Mutations in a nanobody designed against an HMA domain-containing protein

The target was an HMA domain-containing protein from unclassified Acidobacteriota.

Target sequence: MSRFTHLLATLGFRRVVPGREEMTATALLADREFLVPNMVCEGCAEKIAGALTSMPGVREITSKVAKKRIRVRYEPGKVQEHQLKDALTKIGFTALDAPENT

Starting nanobody, numbered sequentially along the chain: QVQLQESGGGLVQAGGSLRLSCAASGSIYRINLMGWYRQAPGKQRELVAAIYSDGTTNYANSVKGRFTISRDNAANTVYLQMNSLKPEDTAVYYCNVFALLSPERGRRYWGQGTQVTVSS

Backbone model:
């Protein structure tokens, strides 16, 4: 047992792995874009990201402040669309469905 | 791209202690969340502990008072001090990081997992 710890120390044992979860379970991901009319600055986008981050099914968030849009990629088996909207409402942001025909 | 380096873990007798570490590196604007989930054989992956950028913490009820999560913001590293370990703590422990890659883009990353085995 203790012999492993010596070997680890000499070679920088740390296993550097690529971010393996970037695209895992892609077949199970939903992708939704919302209009957020009162997202007016980068600080707003950061608050929105913070509120959604606590839900482990939320995998990726992209915000475009100038366009008043956020895009959320998530696992629909772990989090539902209405929970995303509810989280934004709780912190004071309105999330509207984006029209399919943009 | 973000890389996670996990260390720690292993075999320990009940009542013992272990300390897990996970360091995030790469092009990172900010880290919103760092933490640990665990998965025992035949069970769902569950939250163990998380620490947010503002220093607030969240613990599973089963580990409160025994486990302590902390982070070193300068090193983008999270630690889990696991004391008074029990056989039911046996699981693979996964580092979990939600990192902002830019003010506009955030992404969740998971470590490869570290086995913790607590013998009676």
């Amino acid at each position: 047992m203790s012999r492993f710890t010596h070997l680890l120390a000499t070679l920088g044992f740390r296993r550097v792995v690529p971010g393996r979860e970037e695209m895992t379970a892609t077949a199970l991901l939903a992708d939704r874009e919302f209009l957020v009319p009162n997202m007016v600055c980068e600080g707003c986008a950061e608050k929105i990201a913070g509120a959604l981050t606590s839900m482990p099914g939320v995998r990726e968030i992209t915000s475009k402040v100038a366009k008043k849009r956020i895009r959320v990629r998530y696992e629909p088996g772990k989090v539902q669309e209405h929970q995303l909207k509810d989280a934004l409402t709780k912190i004071g942001f309105t999330a509207l469905d984006a029209p399919e025909n943009t | 791209q973000v890389q996670l380096q996990e260390s720690g873990g292993g075999l320990v007798q009940a009542g013992g202690s272990l300390r897990l570490s996970c360091a995030a590196s790469g092009s990172i604007y900010r880290i919103n969340l760092m933490g640990w989930y665990r998965q025992a054989p035949g069970k769902q992956r569950e939250l163990v502990a998380a620490i947010y950028s503002d220093g607030t913490t969240n613990y599973a009820n089963s580990v409160k008072g025994r486990f302590t999560i902390s982070r070193d913001n300068a090193a983008n590293t999270v630690y889990l001090q696991m004391n008074s370990l029990k056989p039911e703590d046996t699981a693979v422990y996964y580092c979990n990081v939600f990192a902002l890659l830019s003010p506009e883009r955030g992404r969740r990353y998971w470590g490869q997992g570290t086995q913790v085995t607590v013998s009676s």

The effect of each mutation was inferred from a modelled complex, so all structures and outcomes were computed rather than measured.

Design 1 introduced Gly106Ala + Tyr109Leu into CDR3, and predicted affinity decreased sharply. Ala106 kept the backbone hydrogen bond that glycine had made with target Ile61. Leu109 lost the tyrosine's marginal contact with target Glu21, while binder Phe98 gained packing against target Val58. These small differences did not explain so large a loss, and neither mutation could be singled out. The starting nanobody remained the parent sequence, meaning the best so far and the basis for the next design.

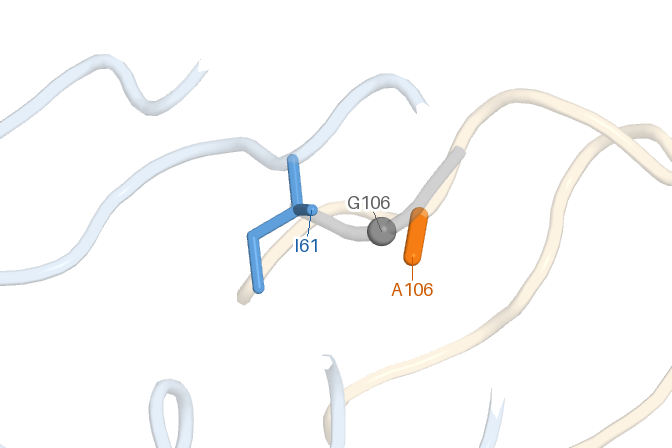
Gly106Ala beside target Ile61, with the old side chain gray, the new one orange and target residues blue. Each close-up shows one of several predicted models, with close polar atoms joined by dashes; the discussion ignores those that don't recur across predictions.

Design 2 carried Tyr109Pro alone, and its modelled grip on the target loosened greatly. Tyr109 had only grazed target Glu21, yet the variant could not be placed reliably on the target. Proline lacks an amide hydrogen and restricts the backbone, so it may have distorted the end of CDR3, next to Arg108 and its hydrogen bonds to the target. It was not retained.

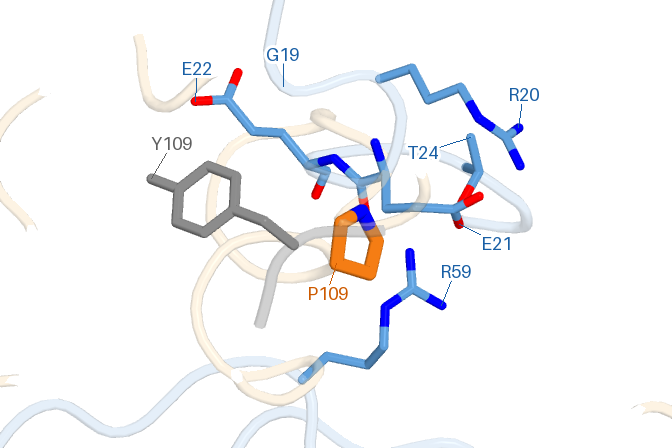
Tyr109Pro laid onto the parent pose, near target Glu21, Glu22 and Arg59.

In design 3, Arg30Gln + Tyr109Arg undermined the predicted interaction. Arg30 in CDR1 had formed a salt bridge with Glu46 on a target helix, whereas neutral Gln30 made no lasting contact, and neither did Arg109. The binder shifted, and its Arg107 gained packing against target Glu60. Loss of the charge pair was a plausible cause, although it was not tested separately. The parent sequence was kept.

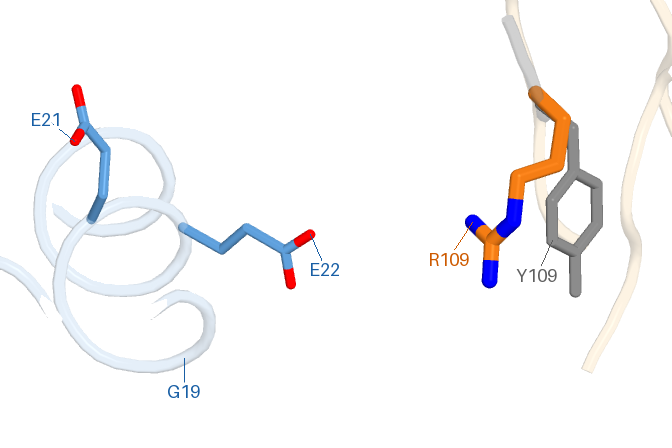
Tyr109Arg with target Gly19, Glu21 and Glu22.

For design 4, Pro103Leu + Arg108Ser in CDR3, the direction of predicted binding was steeply downward. Pro103 had made only glancing contact with target Glu42 and Ser63. Arg108, by contrast, had hydrogen-bonded to the backbone of target Thr53, Met55, Pro56 and Val58, packed against Pro56 and Arg59, and paired its own backbone with Arg59. No dependable pose was found for the variant, probably because serine is too short to reach the carbonyls where the target helix ends. The pair was dropped.

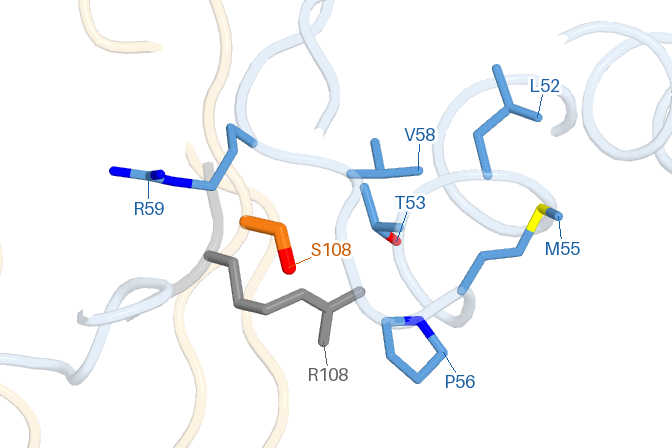
Arg108Ser with target Thr53, Met55, Pro56, Val58 and Arg59.

Design 5, with Glu104Gln + Gly106Ala, was expected to bind less avidly than the parent sequence. Gln104 removed a negative charge from the vicinity of target Glu42, and both positions kept their backbone hydrogen bonds, to target Ser63 and Ile61 respectively. However, binder Tyr52 lost its packing on target Ser54, and Arg108 lost its bond to the Pro56 backbone. Alanine, shared with design 1, was the likelier culprit, but it was not isolated. Neither mutation was kept.

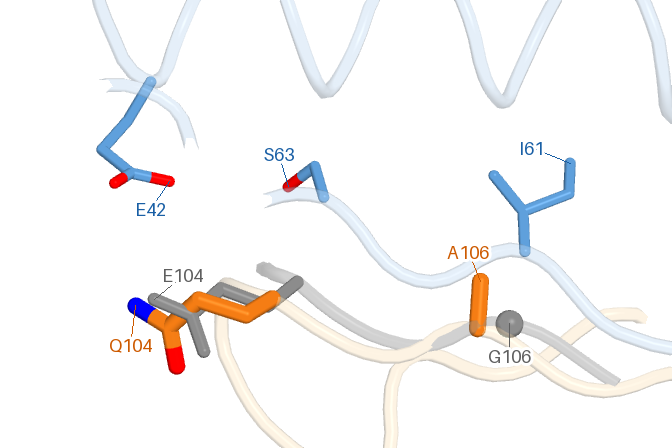
Glu104Gln + Gly106Ala with target Glu42, Ile61 and Ser63.

With Pro103Leu alone, in design 6, predicted affinity stayed about where it was. The pose shifted, but leucine only brushed target Glu42, Glu46 and Ser63, remaining as peripheral as proline had been. This tolerance pointed to Arg108Ser as the main source of the loss in design 4. The parent sequence was unchanged.

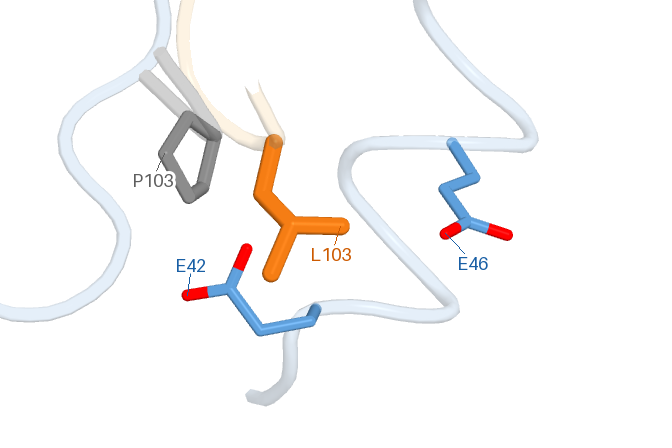
Pro103Leu with target Glu42 and Glu46.

Design 7 combined Arg30His + Phe98Ile, and affinity was predicted to decrease greatly. Arg30 had paired with target Glu46, and Phe98 in CDR3 had rested on target Thr53 and Ile61, spanning helix and strand. The variant had no reliable pose. Histidine is short and mostly uncharged, and isoleucine covers less surface than a phenyl ring, so either could have contributed. Both were discarded.

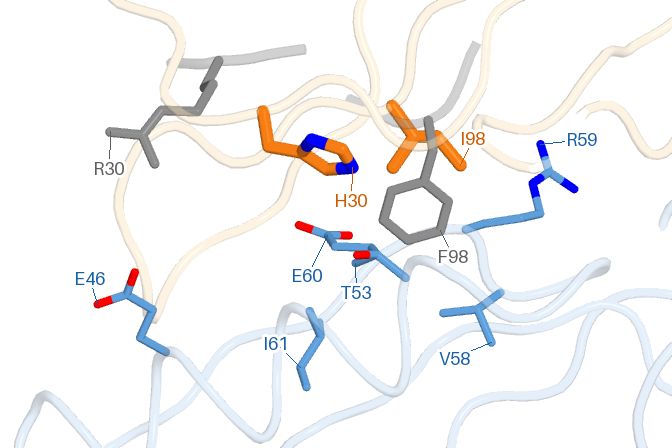
Arg30His + Phe98Ile with target Glu46, Thr53 and Ile61.

In design 8, Pro103Lys + Arg105Met tightened the modelled grip. Arg105 had lain at the margin of target Ile61 and Thr62, whereas Met105 packed against Glu60 on the same strand. Lys103, like proline, scarcely touched target Glu42 and Ser63, but it brought a positive charge toward an acidic patch. Either the packing or the longer-range attraction might have helped. This design became the parent sequence.

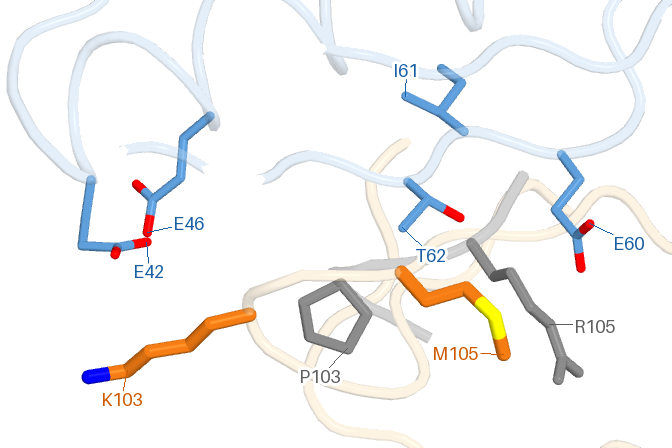
Pro103Lys + Arg105Met with target Glu42, Glu46, Glu60 and Thr62.

Design 9 placed Tyr52Asn in CDR2, which left the predicted interaction essentially undisturbed. The tyrosine had packed against target Ser54, and the smaller asparagine made no consistent contact. Elsewhere, binder Glu104 gained packing against target Lys64. The aromatic contact therefore appeared dispensable, but with no gain the parent sequence was kept.

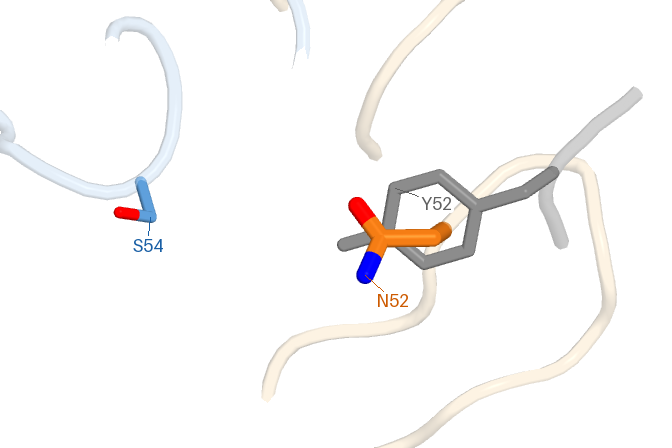
Tyr52Asn with target Ser54.

For design 10, Phe98Val + Tyr109Asn, computed binding moved strongly downward. Val98 still reached target Thr53 but no longer Ile61, and neither residue at 109 held a stable contact. The binder shifted, and although Arg108 gained a hydrogen bond to the target Ser54 backbone, framework Tyr37 left target Pro56, Tyr52 left Ser54, and Glu104 lost a salt bridge with Lys64. As in design 7, a smaller residue at 98 may have seated the binder poorly, although Tyr109 might also have supported the loop. The pair was not retained.

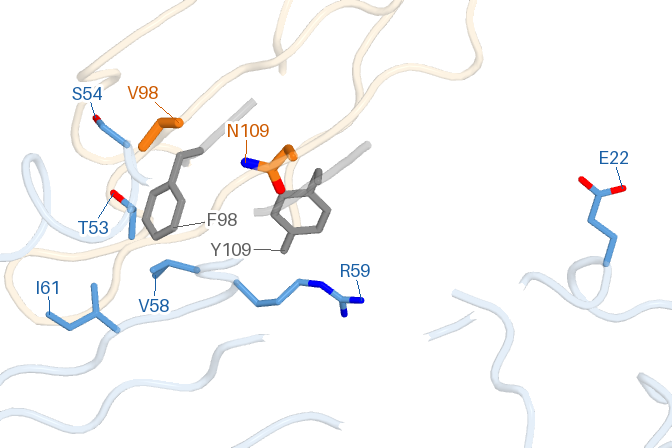
Phe98Val + Tyr109Asn with target Glu22, Thr53 and Ile61.

Design 11, with Glu104Tyr + Arg107Asp, was predicted to bind far less avidly than the parent sequence. Glu104 had made a backbone hydrogen bond with target Ser63 and a salt bridge with Lys64, while Arg107 had packed on target Glu21 and paired with Glu60. The variant could not be positioned with confidence. Aspartate would be expected to repel these glutamates, though the bulky tyrosine may also have interfered. Both mutations were dropped.

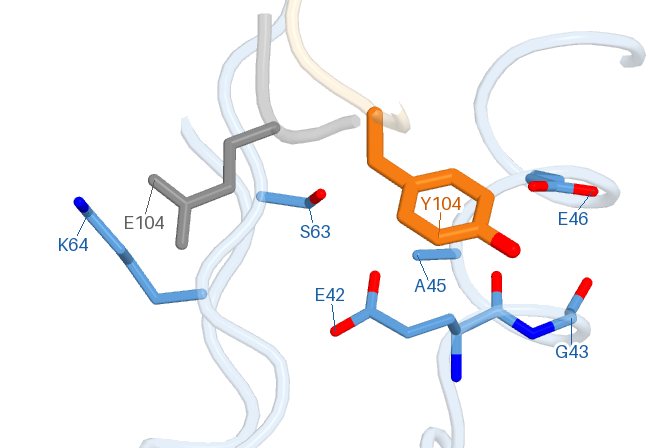
Glu104Tyr laid onto the parent pose, near target Glu42, Ser63 and Lys64.

With Leu33Lys + Arg108Lys, in design 12, predicted affinity fell steeply. Leu33 in CDR1 had packed against target Thr53, a contact that lysine did not maintain. Lys108 kept backbone contacts with target Val58 and Arg59 but lost those with Thr53, Met55 and Pro56, along with the arginine's packing. Binder Tyr37 also left target Pro56. Positive charge alone evidently could not reproduce the network of the broad guanidinium group, although Leu33Lys may have shared in the loss. The parent sequence stood.

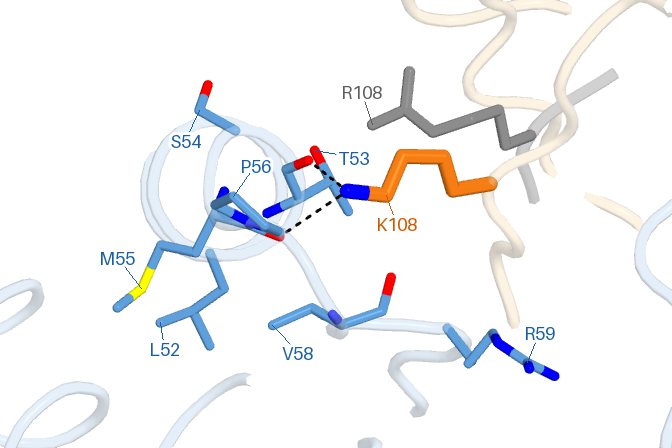
Arg108Lys with target Thr53, Met55, Pro56, Val58 and Arg59.

Design 13 carried Gly106Thr alone, and the expected affinity decreased sharply. The backbone hydrogen bond with target Ile61 survived, but the pose shifted and binder Arg108 lost its bond to the target Pro56 backbone, as in design 5. This suggested that a side chain at 106 hindered the close approach of CDR3 to the target, which would also fit both alanine designs. Glycine was kept.

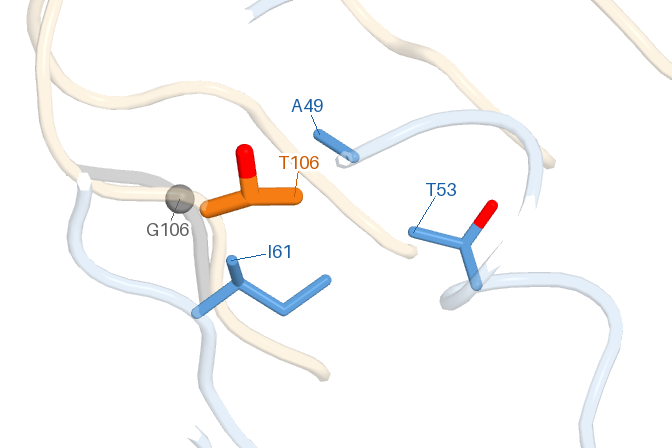
Gly106Thr with target Ala49, Thr53 and Ile61.

In design 14, Arg30Lys + Met105Arg tightened the predicted grip. Lys30 preserved the salt bridge with target Glu46, and the restored Arg105 formed one with target Glu60 in place of the methionine's packing. Binder Tyr29 and Leu100 gained packing against target Glu46, and Asn32 against Thr53, while Glu104 lost its salt bridge with Lys64. CDR1 thus appeared to settle closer to the helix, though the contributions of the two mutations were not separated. This design, which still carried Lys103, became the parent sequence.

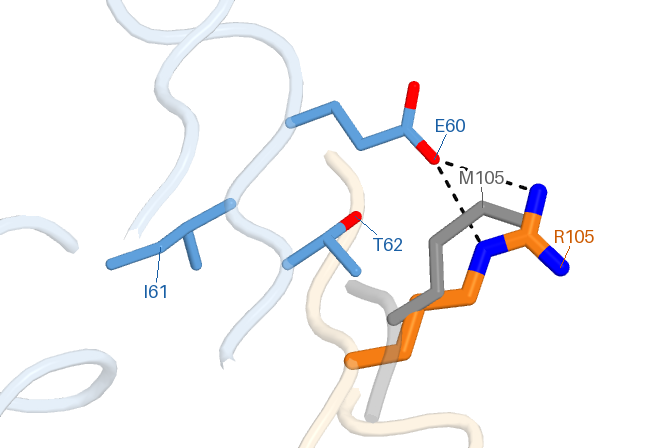
Met105Arg with target Glu60, Ile61 and Thr62.

In design 15, Glu104Leu reinforced the modelled interaction. The glutamate had packed on target Glu42, Ser63 and Val65 and hydrogen-bonded to the Val65 backbone, but it had held a negative charge close to Glu42. Leucine kept only the packing on Glu42 and the backbone bond with Ser63. Relief of repulsion probably outweighed the lost contacts, and any similar benefit from glutamine in design 5 may have been masked by Gly106Ala. The mutation was carried into the parent sequence.

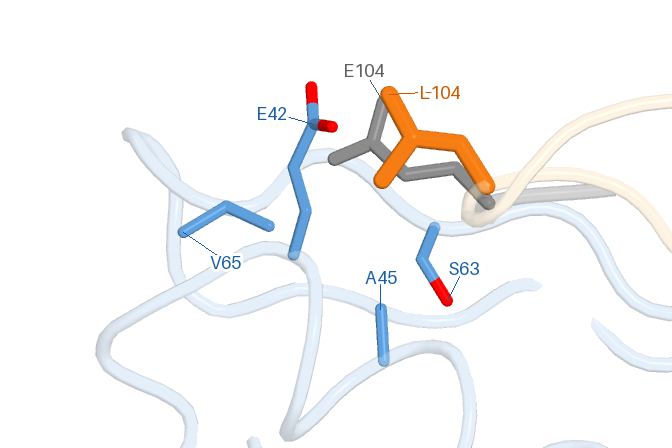
Glu104Leu, with the previous binder laid onto the new pose, near target Glu42, Ser63 and Val65.

For design 16, Leu104Asp + Arg107Leu, the predicted change in binding was large and downward. Asp104 kept the backbone bond with target Ser63 and formed a salt bridge with Lys64, but returned a negative charge to the vicinity of Glu42. Leu107 packed on target Glu60 instead of pairing with its charge. The binder shifted, with Phe98 gaining contact with target Ile61 while Tyr29 left Glu46 and Asn32 left Thr53. Renewed repulsion was a likely contributor, and the parent sequence was kept.

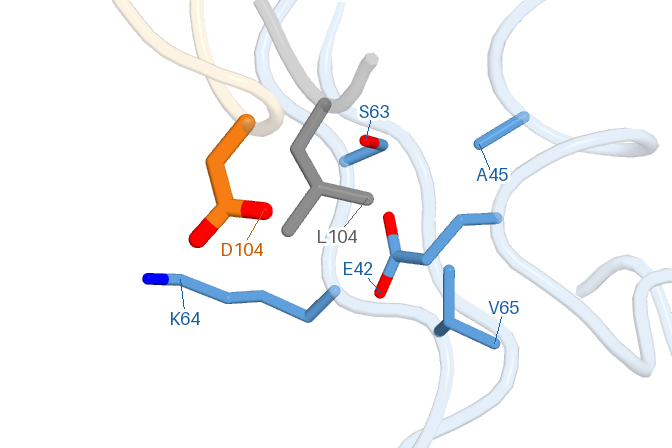
Leu104Asp with target Glu42, Ser63 and Lys64.

Design 17, with Arg105Trp + Arg107Leu, was expected to bind about as avidly as the parent sequence. Both salt bridges with target Glu60 disappeared, but Trp105 hydrogen-bonded to that residue and packed on it and on Thr62, and Leu107 also packed on Glu60. Binder Lys103 gained packing against target Glu46. Broader surface contact may have compensated for the lost charges, and the tolerance of Leu107 here implicated Asp104 in the preceding design. The pair was not adopted.

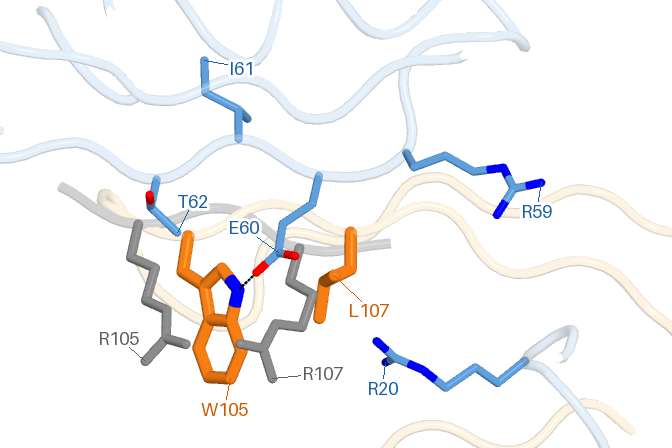
Arg105Trp + Arg107Leu with target Arg59, Glu60 and Thr62.

With Tyr29Ile + Gly106Val, in design 18, predicted affinity fell greatly. Tyr29 in CDR1 had packed against and hydrogen-bonded to target Glu46, and Gly106 had paired with the Ile61 backbone. No trustworthy pose emerged for the variant. Isoleucine lacks the tyrosine's hydroxyl, and valine is branched like the threonine of design 13, so both may have contributed. The parent sequence was kept.

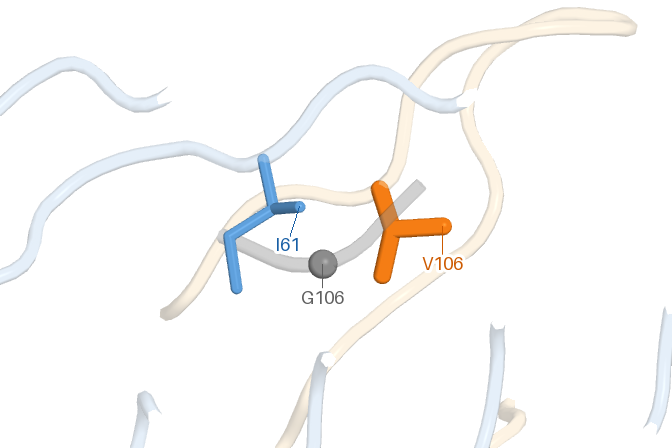
Gly106Val with target Ile61.

Design 15 was the best overall. It differed from the starting nanobody by Arg30Lys + Pro103Lys + Glu104Leu, had a confidently modelled interface, and was predicted to bind far better.

Final sequence: QVQLQESGGGLVQAGGSLRLSCAASGSIYKINLMGWYRQAPGKQRELVAAIYSDGTTNYANSVKGRFTISRDNAANTVYLQMNSLKPEDTAVYYCNVFALLSKLRGRRYWGQGTQVTVSS

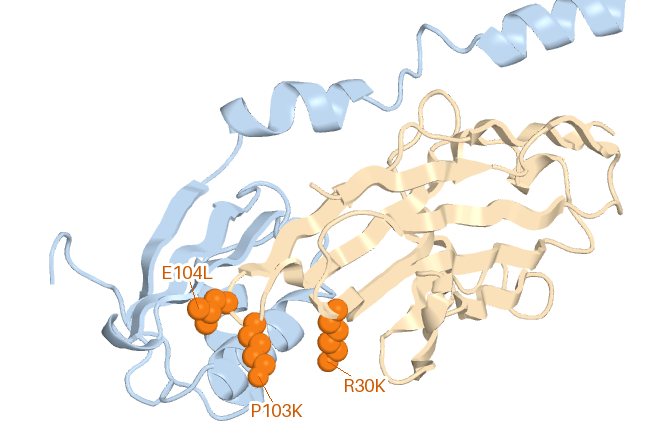
The final complex, with the target pale blue, the binder pale orange and the side chains that differ from the start as orange spheres.

Overall, the predictions favored a binder whose CDR3 ran along the target strand, with backbone hydrogen bonds from binder positions 104, 106 and 108 to target Ser63, Ile61 and Arg59. They favored glycine at 106, where every design with a side chain fared worse, and arginine at 108, which engaged the backbone from target Thr53 to Val58 as lysine did not. Target Thr53 was covered by binder Asn32, Leu33, Tyr52 and Phe98, of which Tyr52 appeared the most dispensable. Framework Tyr37 and Trp110 packed on target Pro56, and framework Arg45 paired with Glu22.

Against the target's acidic residues, the predictions favored positive or nonpolar side chains: lysine or arginine at binder position 30 for Glu46, supported by Tyr29 and Leu100, lysine at 103 and leucine at 104 beside Glu42, and arginines at 105 and 107 for Glu60, where tryptophan and leucine together did about as well. They argued against acidic residues at 104 or 107, smaller residues at 98, and replacement of Tyr109, especially by proline. Apart from Gly106Thr, Tyr109Pro and the comparison of glutamate with leucine at 104, these cautions rested on paired mutations and were correspondingly less certain.